# Editing a minibinder against ribosomal protein uL23

Our target is the large ribosomal subunit protein uL23, from the Asgard group.

Target sequence: MRDPNLIVLGPVVTEASLDAVDNENKLTFFVARDANKNTIKWAVETLYDVVVEKVNTLILPDGRKKAFVRLAPEYSAADVATQLGIF

Starting minibinder: SRAANVKRVEELFAELIPLMKKHAAEPKYRNVLNFIQGLKGVFDPNRTSAKMVRIILMLLEKTRVPVKKALQ

This is the structural model for those sequences.
Amino acid sequence: MRDPNLIVLGPVVTEASLDAVDNENKLTFFVARDANKNTIKWAVETLYDVVVEKVNTLILPDGRKKAFVRLAPEYSAADVATQLGIF
Amino acid sequence: SRAANVKRVEELFAELIPLMKKHAAEPKYRNVLNFIQGLKGVFDPNRTSAKMVRIILMLLEKTRVPVKKALQ
């Protein structure tokens, strides 16, 4: 099982991703290119102690992979976005 | 108001960015600094909508509390 810190590489911070935090309970991350949706779900749940409802991904033109991670309604994407990175 | 929220956002950036730079040798505070600098990159005091200013302000306030507690 891989280190979840090697799967979730950092937050994507844009107007669109911030709007999604508020409107969709959704976080946006850069993730390891070879990580599939199940691996990303596991990594986010492990790192932030949450339940992930859905993961979507895409590959950017520069080769980086983004993940759009919607949390279950009992968790707050805003709280997770601001959580100190305890590793 | 938007103007009051903009002023508060600017105050929080001025407080938190130097504080996190001081502690950026630790990976968790470097991650916090990167997040705050990302928020600053989105923020334009003259153009950012009132809604987006409120979102940025909410995220900065949520960041400030645990950072200040951790650095006691």

Every structure and every verdict on binding here comes from computation, with nothing measured by experiment.

## Step 1: Tyr29→Phe/Met52→Arg

We begin with two binder edits. Tyr29, in helix 2, has no stable contact with the target, while Met52, in helix 3, rests against the target's Glu15, Leu18 and Asp19. Predicted affinity falls sharply, so the starting design remains the parent, our best design so far.

Arg52 forms salt bridges with both acidic residues but lets go of Leu18, and binder Lys51 loses its bridge to Asp19. Trading nonpolar contact for charge may be costly, though this pair alone cannot assign blame.

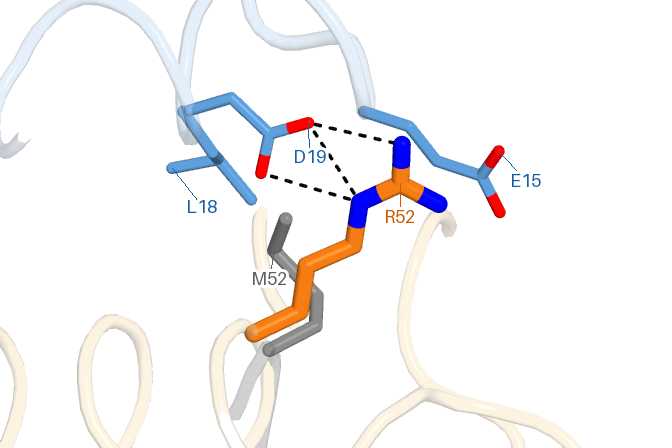
Met52→Arg, with the old side chain gray, the new one orange, and target Glu15, Leu18 and Asp19 blue. The close-ups each come from a single predicted structure, whose polar contacts are dashed; the text goes by what most predictions agree on, which may be fewer bonds.

## Step 2: Leu59→Val/Ala70→Met

Both positions lie in the binder's helix 3, where Leu59 sits against target Ala78 and Ala70 has no regular partner. The pair is predicted to diminish binding greatly, and we drop it.

Val59 only grazes target Thr82, and Met70 only brushes target Ile86. Valine may be too short to reach Ala78.

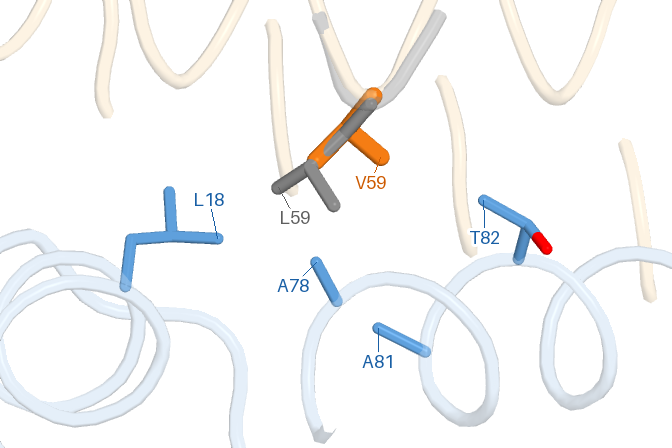
Leu59→Val among target Leu18, Ala78, Ala81 and Thr82.

## Step 3: Leu59→Thr

Now the same leucine, the neighbor of target Ala78, changes alone. Predicted binding is greatly reduced, and the parent stays.

Thr59 hardly reaches target Thr82, and binder Met58 also loses Ala78. Threonine and valine are both short and branch near the backbone, so leucine's reach and better fit in a helix probably matter.

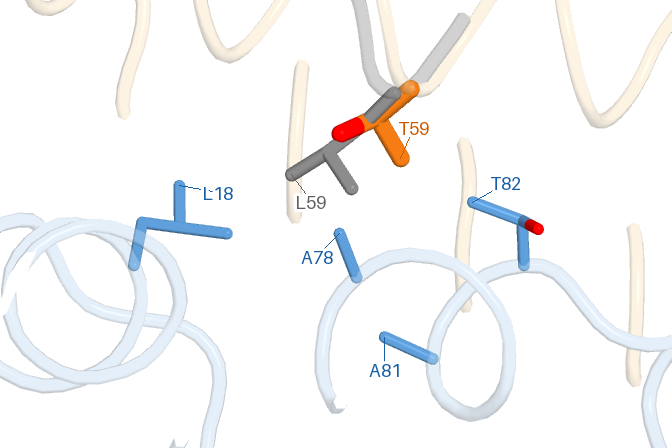
Leu59→Thr among target Leu18, Ala78, Ala81 and Thr82.

## Step 4: Val42→Thr

In binder helix 2, Val42 nestles against the target's Val13, Thr14, Glu15 and Leu18. With threonine there, predicted affinity falls steeply, so we keep valine.

Thr42 retains these neighbors except Glu15, while binder Phe35 loses Val13. The edit essentially swaps a methyl for a hydroxyl, which suggests that this spot disfavors polarity.

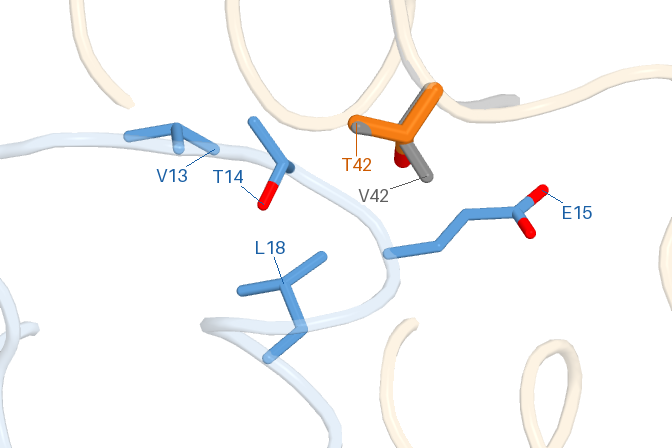
Val42→Thr beside target Val13, Thr14, Glu15 and Leu18.

## Step 5: Phe35→His

On the same helix, Phe35 lies against target Val13 and Ala81. Histidine is predicted to diminish binding substantially, and we discard it.

His35 makes only glancing contact with target Ala81, Thr82 and Gly85. A smaller, more polar ring probably covers this nonpolar patch poorly.

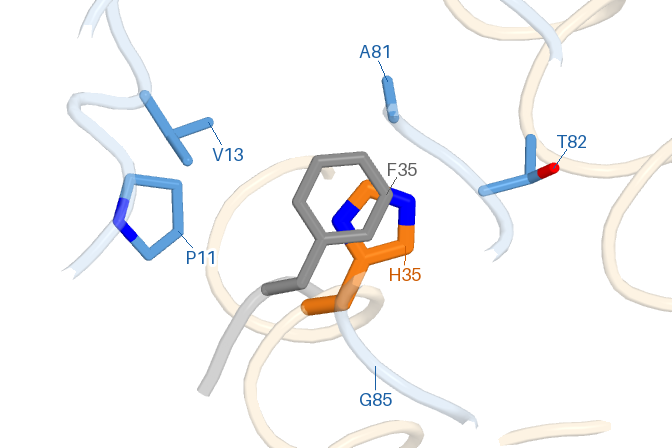
Phe35→His near target Val13, Ala81, Thr82 and Gly85.

## Step 6: Gly38→Glu/Thr63→Ile

Binder Gly38, in helix 2, just brushes target Val13, and Thr63, in helix 3, skims target Thr82. Together the edits are predicted to boost binding, and this design becomes the parent.

Glu38 now settles against Val13, and Ile63 against Thr82. Both offer more carbon surface, and replacing glycine may steady the helix. We cannot divide the credit between them.

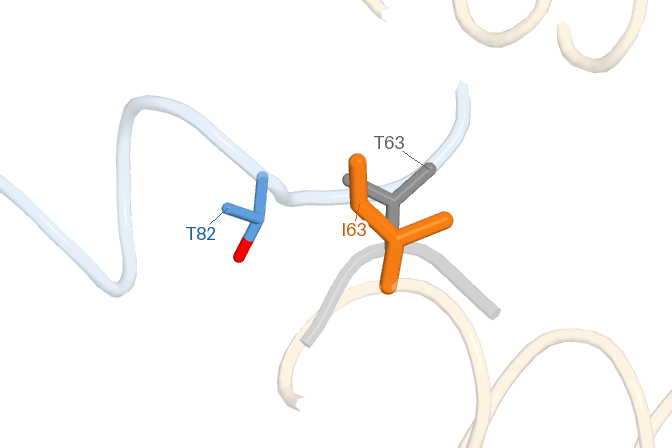
Thr63→Ile beside target Thr82.

## Step 7: Ala25→Glu/Tyr29→Phe

Neither Ala25, in a binder loop, nor Tyr29, in helix 2, consistently touches the target. Predicted binding is essentially unchanged, and we keep the parent.

The replacements find no lasting partners either, which likely explains why they matter so little.

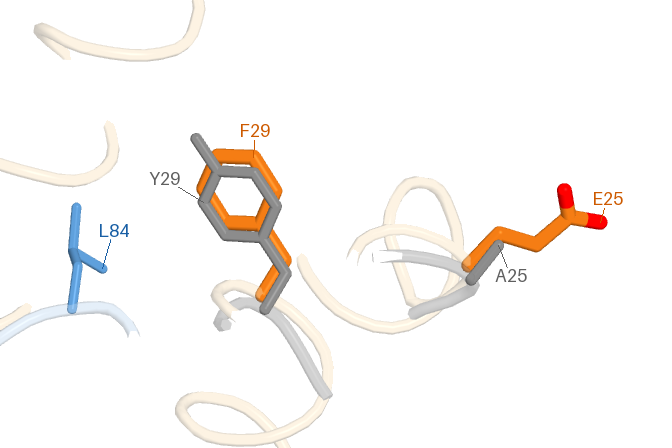
Ala25→Glu/Tyr29→Phe, shown with target Leu84.

## Step 8: Glu38→Pro

We return to binder Glu38, which leans on target Val13. Predicted affinity falls a long way with proline, so glutamate stays.

Pro38 still meets Val13, but binder Phe35 loses target Ala81. Proline cannot donate a backbone hydrogen bond, and it may distort helix 2 enough to shift that ring.

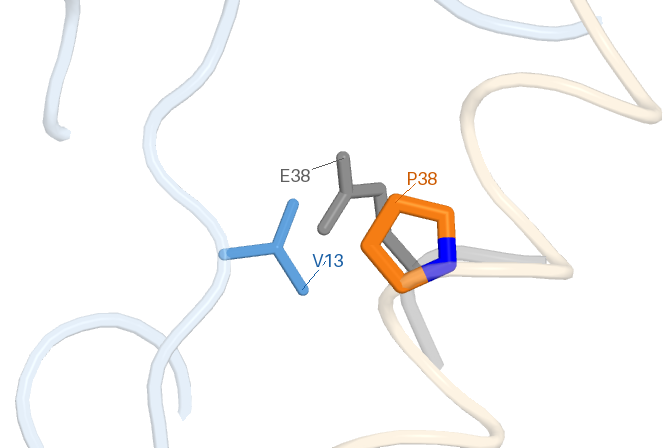
Glu38→Pro beside target Val13.

## Step 9: Val42→Gln/Pro66→Trp

Recall that binder Val42 touches target Val13, Thr14, Glu15 and Leu18. Pro66, in helix 3, has no stable partner. Predicted binding is strongly reduced, and neither edit is kept.

Yet Gln42 hydrogen-bonds to the backbone of Val13 and Glu15, and Trp66 lies against target Gln83. New contacts evidently guarantee nothing. As with threonine, polarity at position 42 may be the problem, although tryptophan could contribute.

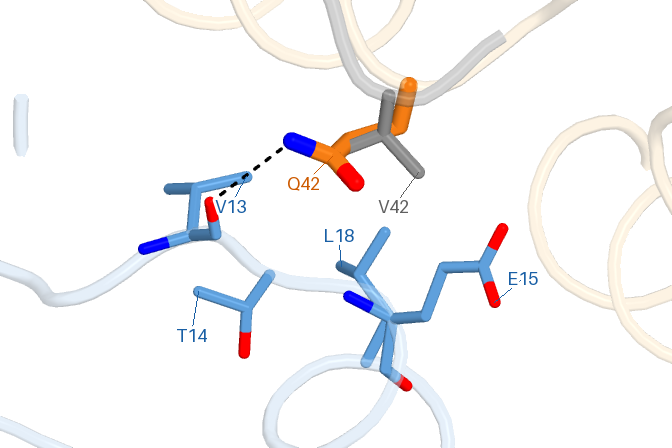
Val42→Gln beside target Val13, Thr14, Glu15 and Leu18.

## Step 10: Phe35→Glu

Here an acid replaces the binder ring that covers target Val13 and Ala81. Predicted affinity falls sharply, and the parent stands.

No reliable bound arrangement emerges, so we cannot read new contacts. Taken with histidine, the result suggests that this position needs a large nonpolar group.

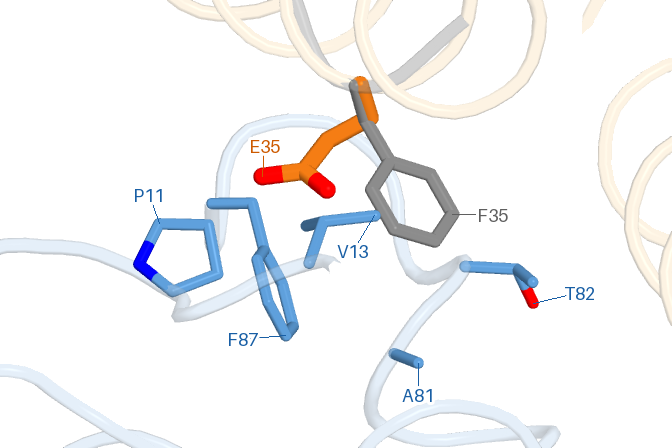
Phe35→Glu, with the variant laid onto the parent's pose, near target Val13, Ala81 and Phe87.

## Step 11: Tyr29→Phe

This time binder Tyr29, which lacks a persistent target contact, changes alone. Predicted binding is about the same, so tyrosine remains.

Phe29 does not engage the target either. Looking back, this points to Met52→Arg as the likely cause of the loss in step 1, although the parent has since changed.

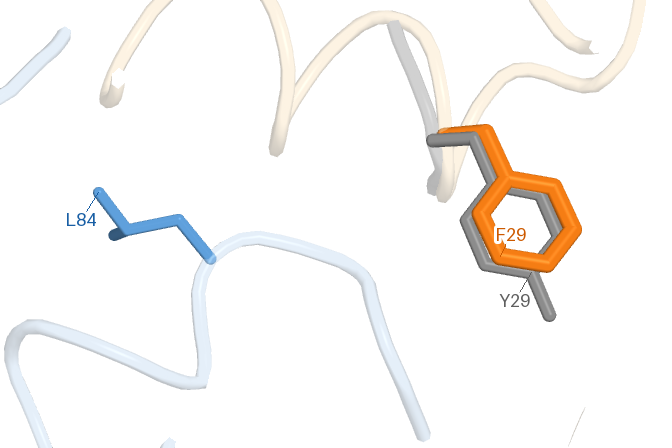
Tyr29→Phe, shown with target Leu84.

## Step 12: Asn31→Met

Asn31, in binder helix 2, touches target Gly85 and Phe87 and hydrogen-bonds to their backbone. The edit is predicted to diminish binding, and we leave it behind.

Met31 merely grazes target Ile86. Without asparagine's amide, the binder probably loses a hold on the end of the target chain.

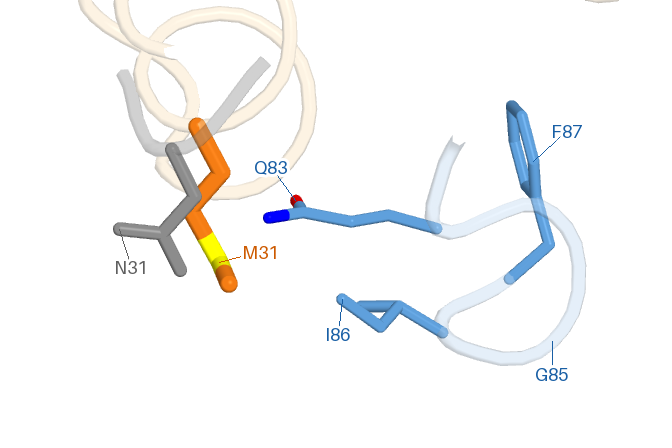
Asn31→Met near target Gly85, Ile86 and Phe87.

## Step 13: Leu59→Thr

This edit comes up again in the current parent, where binder Leu59 still contacts target Ala78. Predicted binding is greatly reduced, and leucine stays.

This time the binder cannot be placed with confidence. The gains from step 6 apparently do not make up for a short, polar residue here.

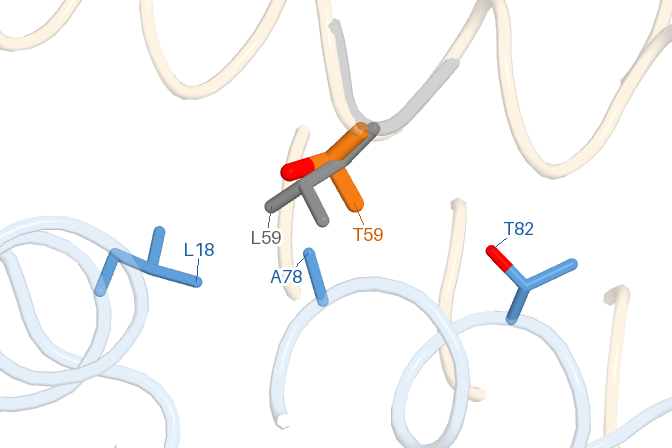
Leu59→Thr among target Leu18, Ala78 and Thr82.

## Step 14: Pro45→Lys

Pro45, in binder helix 2, makes no sustained contact with the target. With lysine, predicted affinity rises, and we have a new parent.

Lys45 has no regular partner either, but look at the rest of the binder. Asn46 now meets target Glu15, Arg54 forms a salt bridge with target Asp22, and Ile56 reaches target Leu18, while Met52 loses target Asp19. Removing proline may let the helices settle differently.

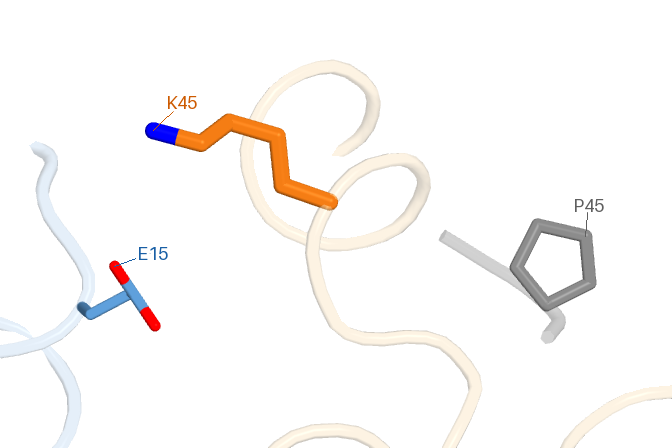
Pro45→Lys near target Glu15, with the old binder laid onto the new pose.

## Step 15: Leu39→Val

Leu39, in binder helix 2, rests on target Leu18. Shortening it leaves predicted binding roughly unchanged, and we stay with the parent.

Val39 only skims target Val13 and Leu18. Meanwhile, binder Asn31 gains a hydrogen bond to the backbone of target Gly85, and binder Met52 regains target Asp19, perhaps offsetting the looser fit.

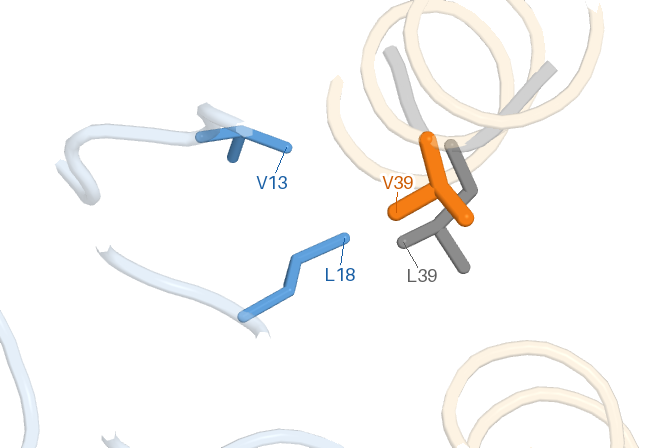
Leu39→Val beside target Val13 and Leu18.

## Step 16: Pro66→Asn

Back in binder helix 3, Pro66 still has no stable target contact. Predicted binding is improved with asparagine, and we carry the edit forward.

Asn66 hydrogen-bonds to the backbone of target Thr82. Binder Val32 also picks up target Leu84, though binder Asn46 loses target Glu15. The benefit may come from the new bond, from relieving the helix of a proline, or from both.

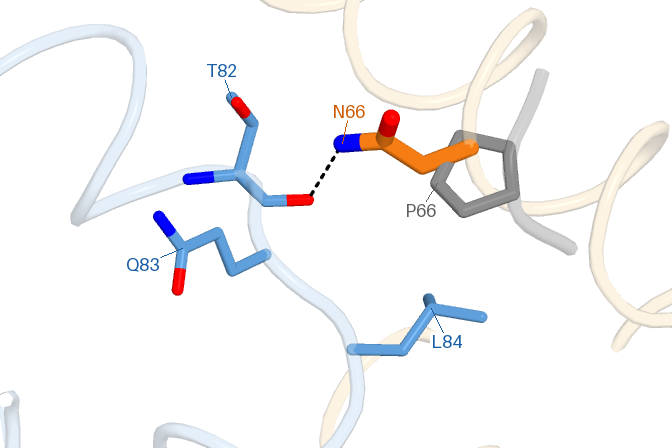
Pro66→Asn near target Thr82, Gln83 and Leu84.

## Step 17: Leu39→Tyr

Now binder Leu39, against target Leu18, becomes aromatic. Predicted affinity falls steeply, and we retain leucine.

The binder adopts a different pose, with Tyr39 against target Pro11, Val13 and Phe87 and hydrogen-bonded to the backbone of target Gly85. Since valine is tolerated, tyrosine is probably too bulky for the original arrangement.

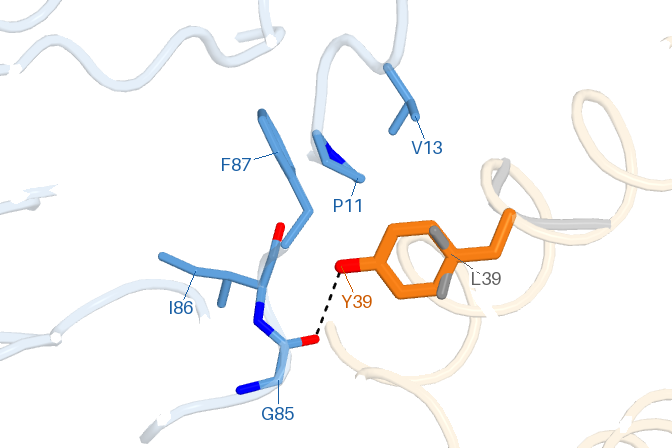
Leu39→Tyr near target Pro11, Val13, Gly85 and Phe87, with the old binder laid onto the new pose.

## The final design: Gly38→Glu/Pro45→Lys/Thr63→Ile/Pro66→Asn

Our best design is the one from step 16. Its predicted binding is greatly improved over the start, and its interface is modelled with confidence.

Final sequence: SRAANVKRVEELFAELIPLMKKHAAEPKYRNVLNFIQELKGVFDKNRTSAKMVRIILMLLEKIRVNVKKALQ

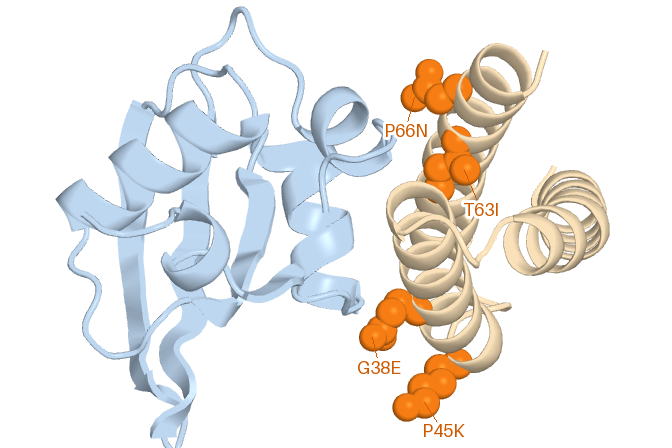
The final complex, with the target pale blue, the binder pale orange and the side chains that differ from the start as orange spheres.

So what does this target want? The predictions favor a nonpolar face built from two binder helices. On helix 2, they favor a large hydrophobic ring at position 35, over target Val13 and Ala81, and a compact nonpolar valine at 42, against target Val13 and Leu18. Position 39 accepts leucine or valine. On helix 3, they favor leucine's reach at 59, toward target Ala78, and probably methionine at 52, against target Leu18.

Around that core, the predictions favor asparagines at binder positions 31 and 66, which hydrogen-bond to the target backbone, and lysine over proline at 45. Binder Glu38 and Ile63 help when introduced together. Binder Lys51, Arg54 and Lys62 form modelled salt bridges with target Asp19, Asp22 and Asp79, respectively, though no edit tests them directly.

Finally, the predictions argue against polar side chains at binder positions 35 and 42, short branched ones at 59, tyrosine's bulk at 39, proline at 38 and, less certainly, arginine at 52.